Engineer: A tyrosine on a target helix sits among the residues this nanobody meets. The target is a bacterial DUF1858 domain-containing protein.

Target sequence: MTSSGTVVHLQSKAMDRTGITREQLETMRIKDLLDAFPETAAVLYNHFGASCFGCPAVQKERLETGVLVHQADADHFYRDVMEEIQSVRTEKLD

Starting nanobody: QVQLVESGGGLVQPGGRLRLSCAASGFTSRIKLTQWYRQSPGTERELVAAIVSSNGRTDYGDSVKGRFTISRDNAKTTVYLEMNSLKPEDTATYYCSATDYRGTYWGRGTQVTVSS

Computed backbone of the complex, before any changes:
């Protein structure tokens, strides 16, 4: 991913992994999250299970809908997502 | 990058079993998720099983629950799919995939054919 914009926007406002916020994540669809931050797939498995990967319609749903449908704890879910994204930044070498 | 090589496919009779292997090489320390998918000609790729690197959580597609088991070795560089009670419907090319922050890597696949 780059800071110069990929398809993710309106999240393209110069956002790289450094500036992603929960508010921005809440506006994303599951597919958008996975396209922008593939490493978060593991977080989705932990909170939503395999069903979110087996149905294309589920991947078009917003993250907030997924949290409700799978009865996940929103605060923990978004924290885990942001921590996973940030862990790549602290280990990034490029 | 990461390279994935599947092995262990073959021809087996209904009710038989196989063990597939997915050997990972390259920069594997940052892999977060490893999955098995399968695909038959003319169909969409179907999730079979997944294992999460950080905590070992596993999950399965509905059609294989109770018959297939995903696992990994102690070095965490090889992921396995144990397939039991095989059915003709399990006939497919099986693909290993792994995901890190740069994206998803795919192996070339290994053919499994279940036929009497």
């Amino acid at each position: 991913m780059t800071s110069s914009g990929t398809v993710v926007h309106l999240q393209s406002k110069a956002m790289d992994r450094t500036g992603i916020t929960r508010e921005q994540l809440e506006t994303m669809r599951i597919k958008d999250l996975l396209d922008a931050f593939p490493e978060t797939a593991a977080v989705l498995y932990n909170h939503f299970g395999a069903s979110c990967f087996g149905c294309p319609a589920v991947q078009k749903e917003r993250l907030e809908t997924g949290v409700l449908v799978h009865q996940a704890d929103a605060d923990h879910f978004y924290r885990d997502v942001m921590e996973e994204i940030q862990s790549v930044r602290t280990e990034k070498l490029d | 990058q990461v390279q994935l090589v599947e092995s262990g496919g073959g021809l087996v009779q209904p009710g038989g079993r196989l063990r597939l292997s997915c050997a990972a090489s390259g920069f594997t320390s940052r892999i977060k998720l490893t999955q098995w998918y399968r695909q038959s000609p003319g169909t969409e790729r179907e999730l079979v099983a997944a294992i999460v690197s950080s905590n070992g959580r596993t999950d399965y597609g509905d059609s294989v629950k109770g018959r297939f088991t995903i696992s990994r070795d102690n070095a965490k560089t090889t992921v396995y799919l144990e397939m039991n009670s095989l059915k003709p419907e399990d006939t497919a090319t099986y693909y290993c995939s792994a995901t890190d922050y740069r994206g998803t890597y795919w192996g070339r696949g290994t053919q499994v054919t279940v036929s009497s």

Analyst: That is target Tyr45, touched by the binder's CDR1 and CDR2 loops. Structures and outcomes here are all computed, with effects judged from predicted interfaces and nothing measured. Numbering is sequential along each chain, not by an antibody scheme.

Engineer: Each mutant is made from, and compared with, the best design so far. What does D100N+Y101W+T104E do in CDR3?

Analyst: It ranks higher and is kept. The pose shifts. Trp101 retains the tyrosine's packing on target Glu39 and Val88, adds Lys92, and trades a backbone hydrogen bond to Arg17 for one to Ser12. Glu104 gains a backbone pairing with target Leu10, while position 100 stays peripheral. No single mutation can take the credit.

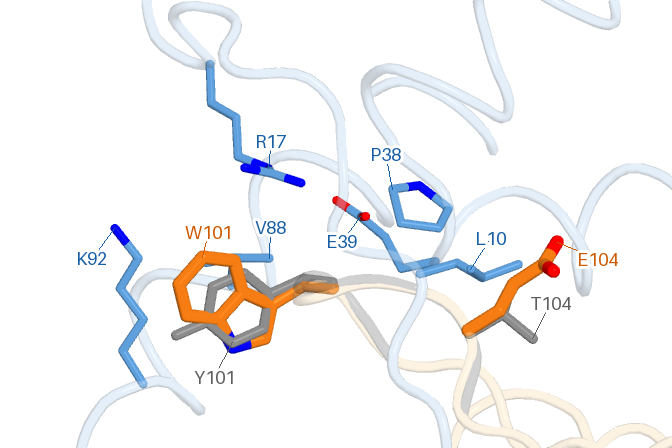
Y101W and T104E near target Leu10, Glu39, Val88 and Lys92, with the old binder laid onto the new pose, old side chains gray, new ones orange and target residues blue. Each close-up shows one of several predicted models, with close polar atoms joined by dashes; the text counts only contacts that most of the models share.

Engineer: And N55L+R57Y+Y105H?

Analyst: It ranks far lower, with no reliable pose. Binder Asn55 and Arg57 normally hydrogen-bond to target Asn46, and binder Tyr105 to target His9, so two polar attachments may be disturbed together.

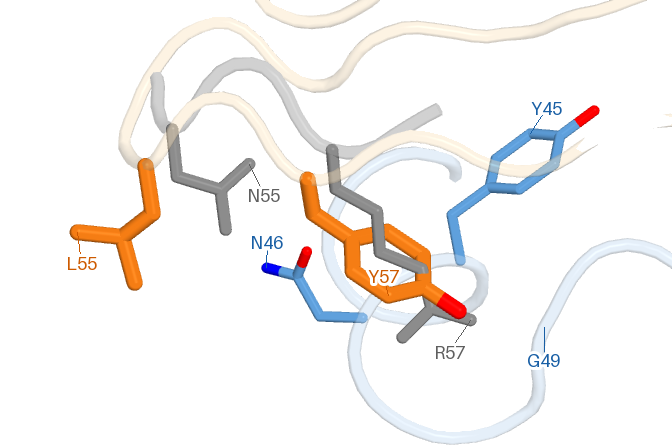
R57Y and N55L beside target Tyr45 and Asn46.

Engineer: What about N55L+T99E?

Analyst: Predicted affinity is much lower, and the binder's placement is uncertain. Leucine cannot reproduce Asn55's side-chain hydrogen bond, and glutamate may fit poorly where Thr99 rests on the target's nonpolar Pro38.

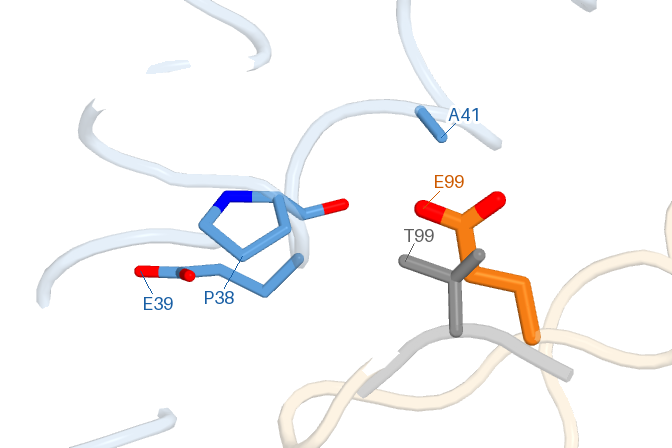
T99E near target Pro38, Glu39 and Ala41.

Engineer: How does S29G+K32R fare in CDR1?

Analyst: It is a better predicted binder and carries forward. Arg32 keeps lysine's salt bridges to target Glu84 and Glu91 and adds a hydrogen bond to Ser87, plausibly because its broad guanidinium group reaches more partners. Position 29 only grazes the target either way.

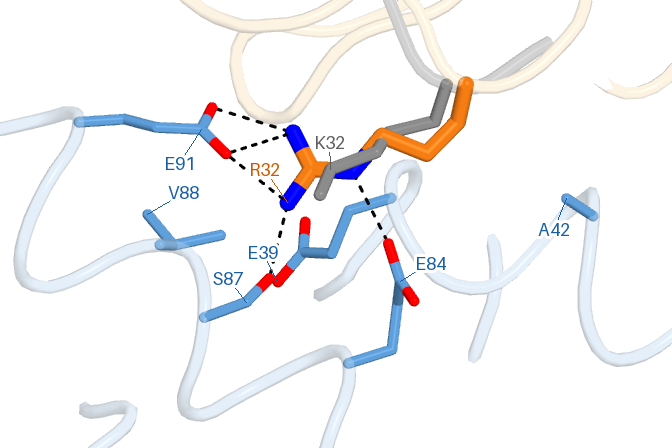
K32R among target Glu39, Glu84, Ser87 and Glu91.

Engineer: And R57T+T99A?

Analyst: That ranks far worse. Thr57 loses arginine's packing on target Tyr45 and its bond to the Asn46 backbone, while Ala99 scarcely reaches target Pro38. Both side chains may be too short.

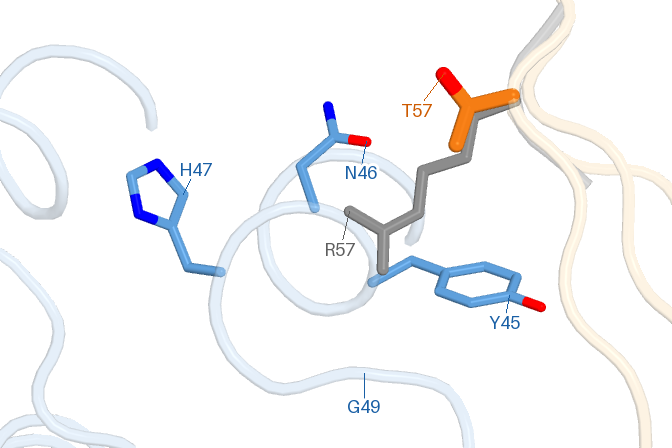
R57T beside target Tyr45 and Asn46.

Engineer: What does A50G+T99Y give?

Analyst: Predicted affinity is higher, so both are adopted. Where threonine meets only target Pro38, Tyr99 also covers Leu34, Ala41 and Phe53, a nonpolar patch that could suit its ring. Gly50 exchanges alanine's packing on target Tyr45 for a backbone hydrogen bond to it.

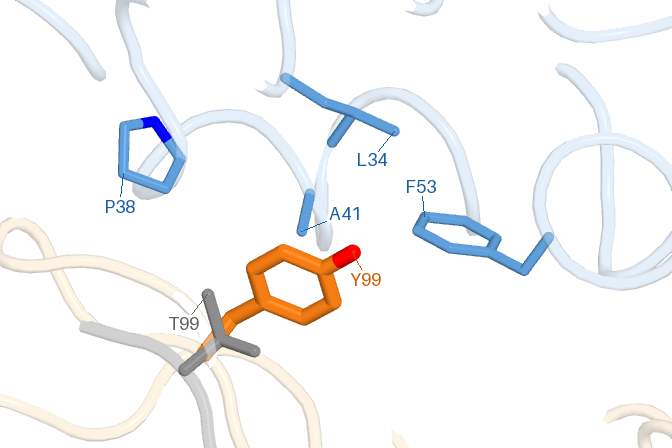
T99Y with target Leu34, Pro38, Ala41 and Phe53.

Engineer: And D59E+Y99I?

Analyst: It ranks better and becomes the best design so far. Ile99 touches just Pro38 and Ala41 of that target patch. Glu59 gives up aspartate's bond to the target Ala50 backbone but reaches Gly49. Target Tyr45 now hydrogen-bonds to binder Gln35 instead of Gly50. These mixed changes don't clearly explain the gain.

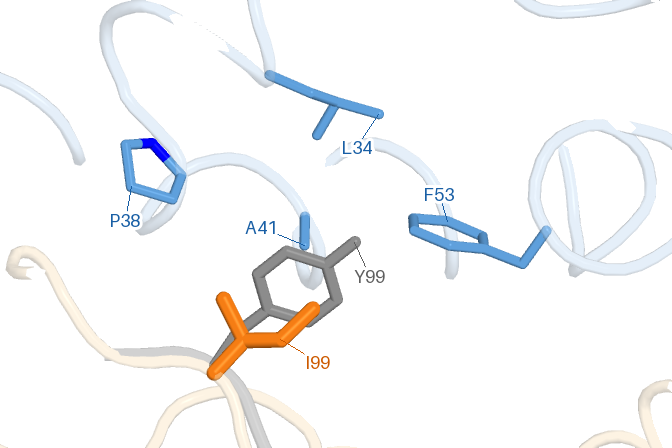
Y99I with target Leu34, Pro38, Ala41 and Phe53.

Engineer: What happens with G50A+N55G+N100F?

Analyst: It is computed to be strongly unfavorable. Gly55 loses the hydrogen bond to target Asn46, and binder Gln35 and Leu47 come off target Phe53. Ala50 regains packing on target Tyr45, but Phe100, like asparagine, hardly meets the target.

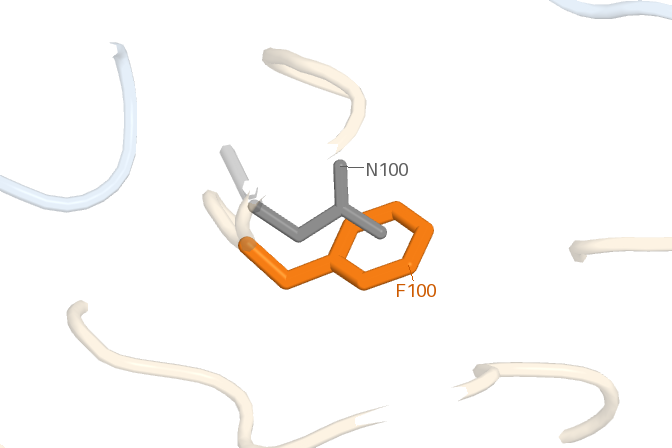
N100F, with no target residue close enough to draw.

Engineer: How about R30A+R57P?

Analyst: It is a much poorer predicted binder. Ala30 forfeits a salt bridge to target Glu84. Pro57, which has no hydrogen-bond donor, loses the bonds to the target backbone at Tyr45 and Asn46, and binder Asn55 loses its bond too.

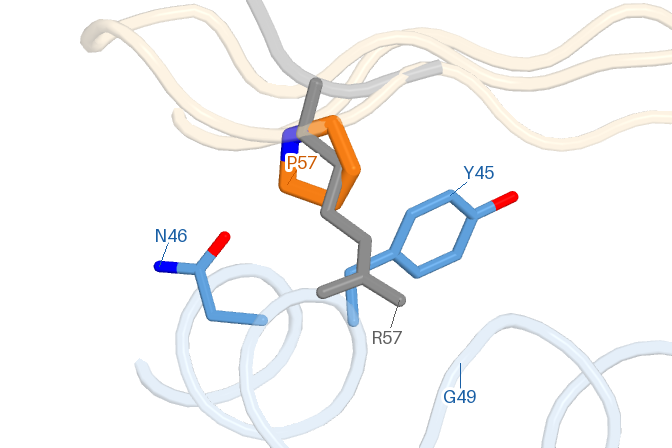
R57P beside target Tyr45 and Asn46.

Engineer: And G29F+R102S?

Analyst: This mutant ranks lower. Phe29 finds no stable partner, and Ser102 loses arginine's hydrogen bonds to target His9 and Ser12. Those use the binder's backbone, so the mutations may alter how the loop sits.

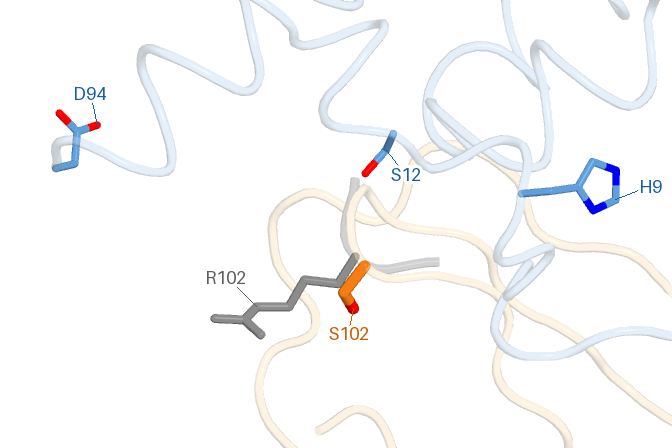
R102S near target His9, Ser12 and Asp94.

Engineer: What of G29F+N55D+R57K?

Analyst: It ranks much worse. Phe29 now leans on target Glu91, but Asp55 and Lys57 lose the hydrogen bonds to target Tyr45 and Asn46. Positive charge at 57 seems insufficient to preserve that network.

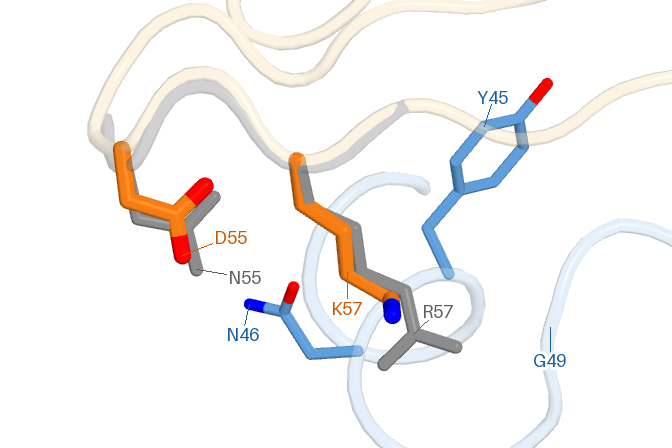
R57K and N55D beside target Tyr45 and Asn46.

Engineer: And R32K+W101R+E104N?

Analyst: Predicted affinity is lower. Lys32 loses the links to target Ser87 and Glu91. Arg101 gives up tryptophan's packing on target Glu91 and Lys92 and approaches target Arg17, which may repel it. Asn104 keeps the backbone pairing with target Leu10.

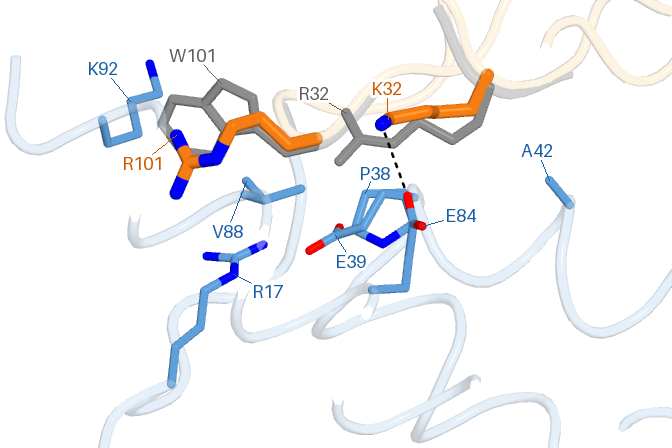
W101R and R32K among target Arg17, Glu39, Glu84 and Val88.

Engineer: What does R30K+G103R do?

Analyst: It ranks about the same and is not adopted. Lys30 still holds target Glu91 but loses the Glu84 salt bridge, suggesting that bridge is dispensable. Arg103, like glycine, only brushes the target.

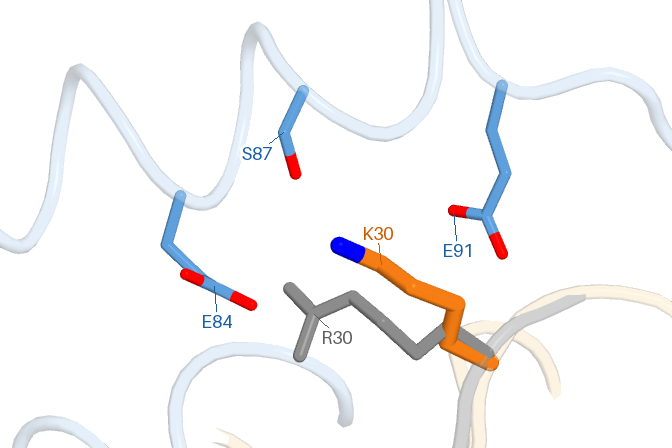
R30K near target Glu84, Ser87 and Glu91.

Engineer: And L33M+Q35F?

Analyst: The pair is computed to be highly unfavorable. Met33 swaps contact with target Phe53 for Ala42. Phe35 still lies against target Tyr45 and Phe53 but cannot make glutamine's hydrogen bond to the tyrosine, whose hydroxyl may need a polar partner.

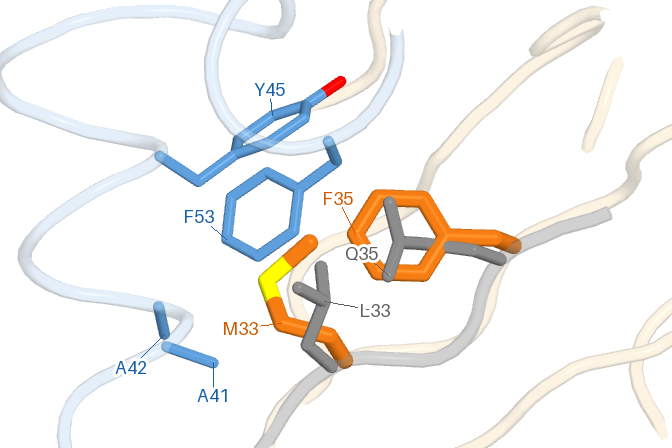
L33M and Q35F with target Ala42, Tyr45 and Phe53.

Engineer: How does G29R+R57F+I99Q compare?

Analyst: It ranks far lower. Phe57 preserves packing on target Tyr45 and Asn46 without bonding to their backbone, hinting that bulk alone is inadequate. Gln99 loses target Pro38, and binder Gln35 leaves target Tyr45. Arg29 gains contact with target Glu91, evidently not enough to compensate.

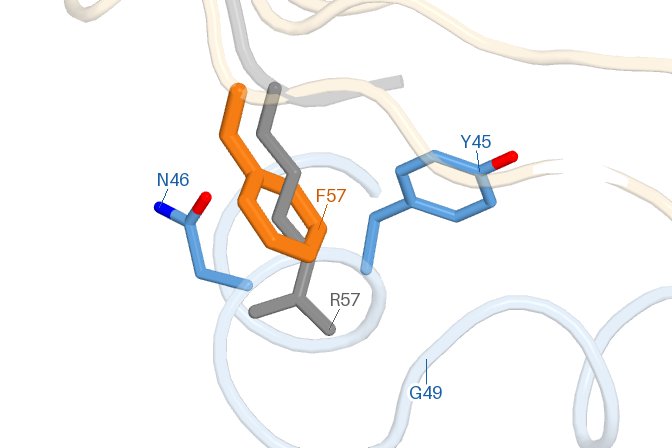
R57F beside target Tyr45 and Asn46.

Engineer: And R32K+E59D?

Analyst: That is a poorer predicted binder. Lys32 keeps both salt bridges but loses target Ser87 and Ala42. Asp59 recovers the bond to the target Ala50 backbone and loses Gly49. Charges are unchanged, so reach and shape probably matter.

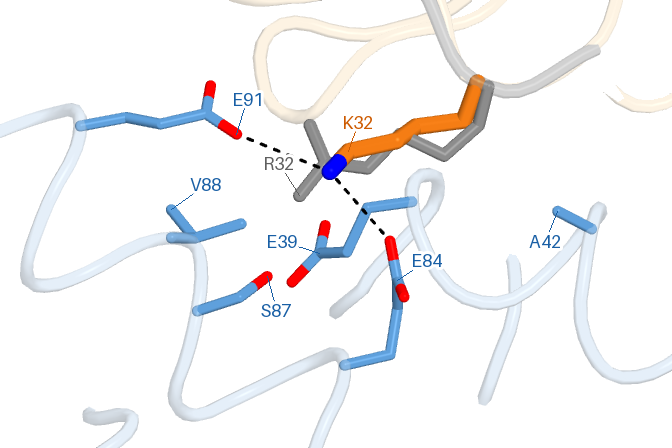
R32K among target Ala42, Glu84, Ser87 and Glu91.

Engineer: What about N100D+R102K?

Analyst: Predicted affinity is essentially unchanged, and the best design so far stands. Position 100 stays marginal. Lys102 keeps the backbone bond to target His9 and drops the one with Ser12, apparently at little cost.

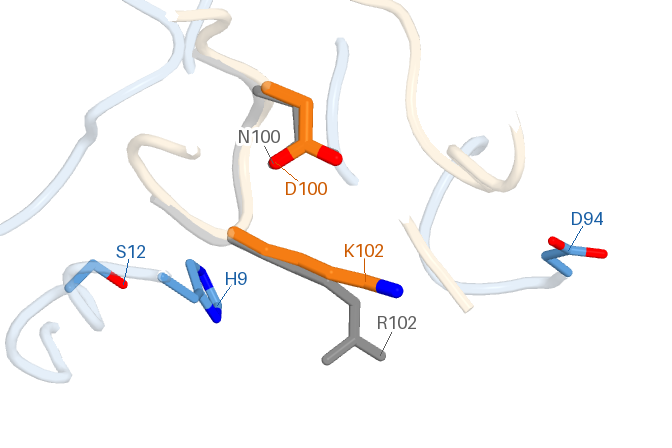
R102K and N100D, with target His9, Ser12 and Asp94.

Engineer: And R57S+E104R?

Analyst: It ranks far worse. Ser57 loses arginine's hold on target Tyr45 and Asn46, while Arg104 loses the backbone pairing with target Leu10. Binder Gln35 also disengages, so the cause cannot be pinned to one place.

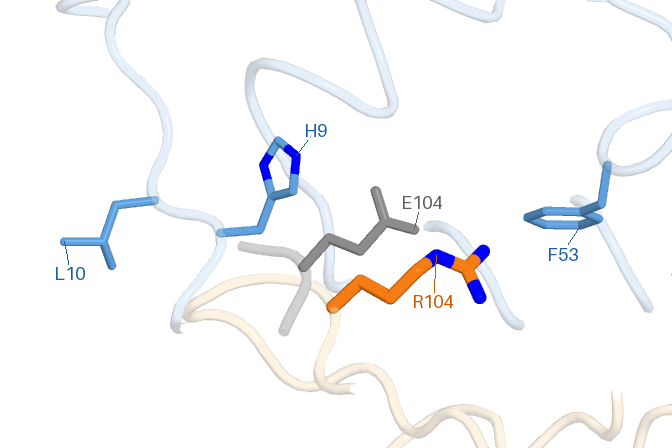
E104R near target His9, Leu10 and Phe53.

Engineer: What does I99F+G103D give?

Analyst: A much poorer predicted binder, without a trustworthy pose. Ile99 normally rests on target Pro38 and Ala41, with Gly103 close to the target surface. Since tyrosine is accommodated at 99 in an earlier design, aspartate at 103 may be the problem, although arginine is tolerated there.

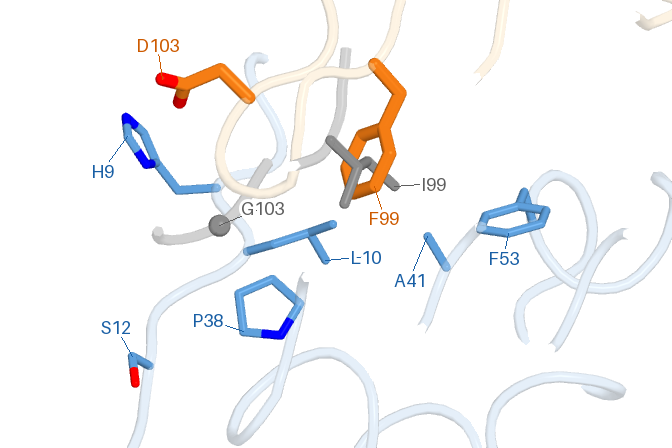
I99F and G103D with target His9, Leu10, Pro38 and Ala41.

Engineer: Which design is best overall?

Analyst: The one reached with D59E+Y99I. It ranks far higher than the start and differs from it by S29G+K32R+A50G+D59E+T99I+D100N+Y101W+T104E.

Final sequence: QVQLVESGGGLVQPGGRLRLSCAASGFTGRIRLTQWYRQSPGTERELVAGIVSSNGRTEYGDSVKGRFTISRDNAKTTVYLEMNSLKPEDTATYYCSAINWRGEYWGRGTQVTVSS

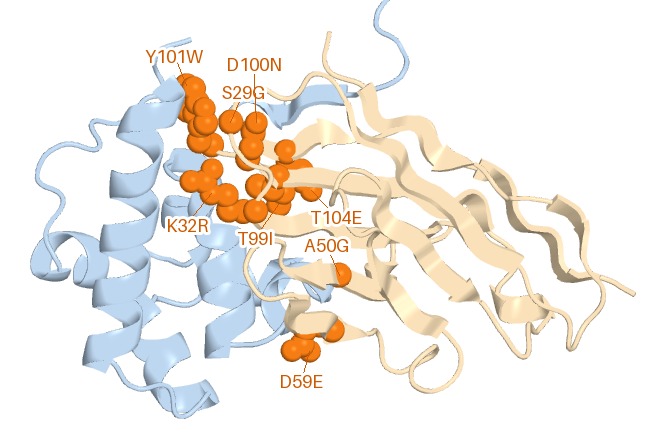
The whole final complex, with the target pale blue, the binder pale orange and side chains that differ from the start as orange spheres.

Engineer: So what does this target want from a binder?

Analyst: The mutations come in groups, so individual preferences are inferences. Around target Tyr45 and Asn46, the predictions favor packing combined with hydrogen bonds: binder Gln35, Asn55 and Arg57, flanked by Leu33 and Glu59. Every mutant replacing Asn55 or Arg57 ranks far lower.

They also favor arginine at binder position 32 for target Glu84, Ser87 and Glu91, tryptophan at 101 against target Val88 and Lys92, and a hydrophobic side chain such as isoleucine at 99 over target Pro38 and Ala41. Binder residues 102, 104 and 106 hold the target from Val8 to Ser12 through backbone bonds, so loop geometry may matter there more than any particular side chain.

The predictions argue against stripping hydrogen-bonding groups from binder positions 35, 55 and 57, placing alanine, glutamate or glutamine at 99, bringing positive charge near target Arg17, and assuming lysine can replace arginine at binder positions 32 or 57.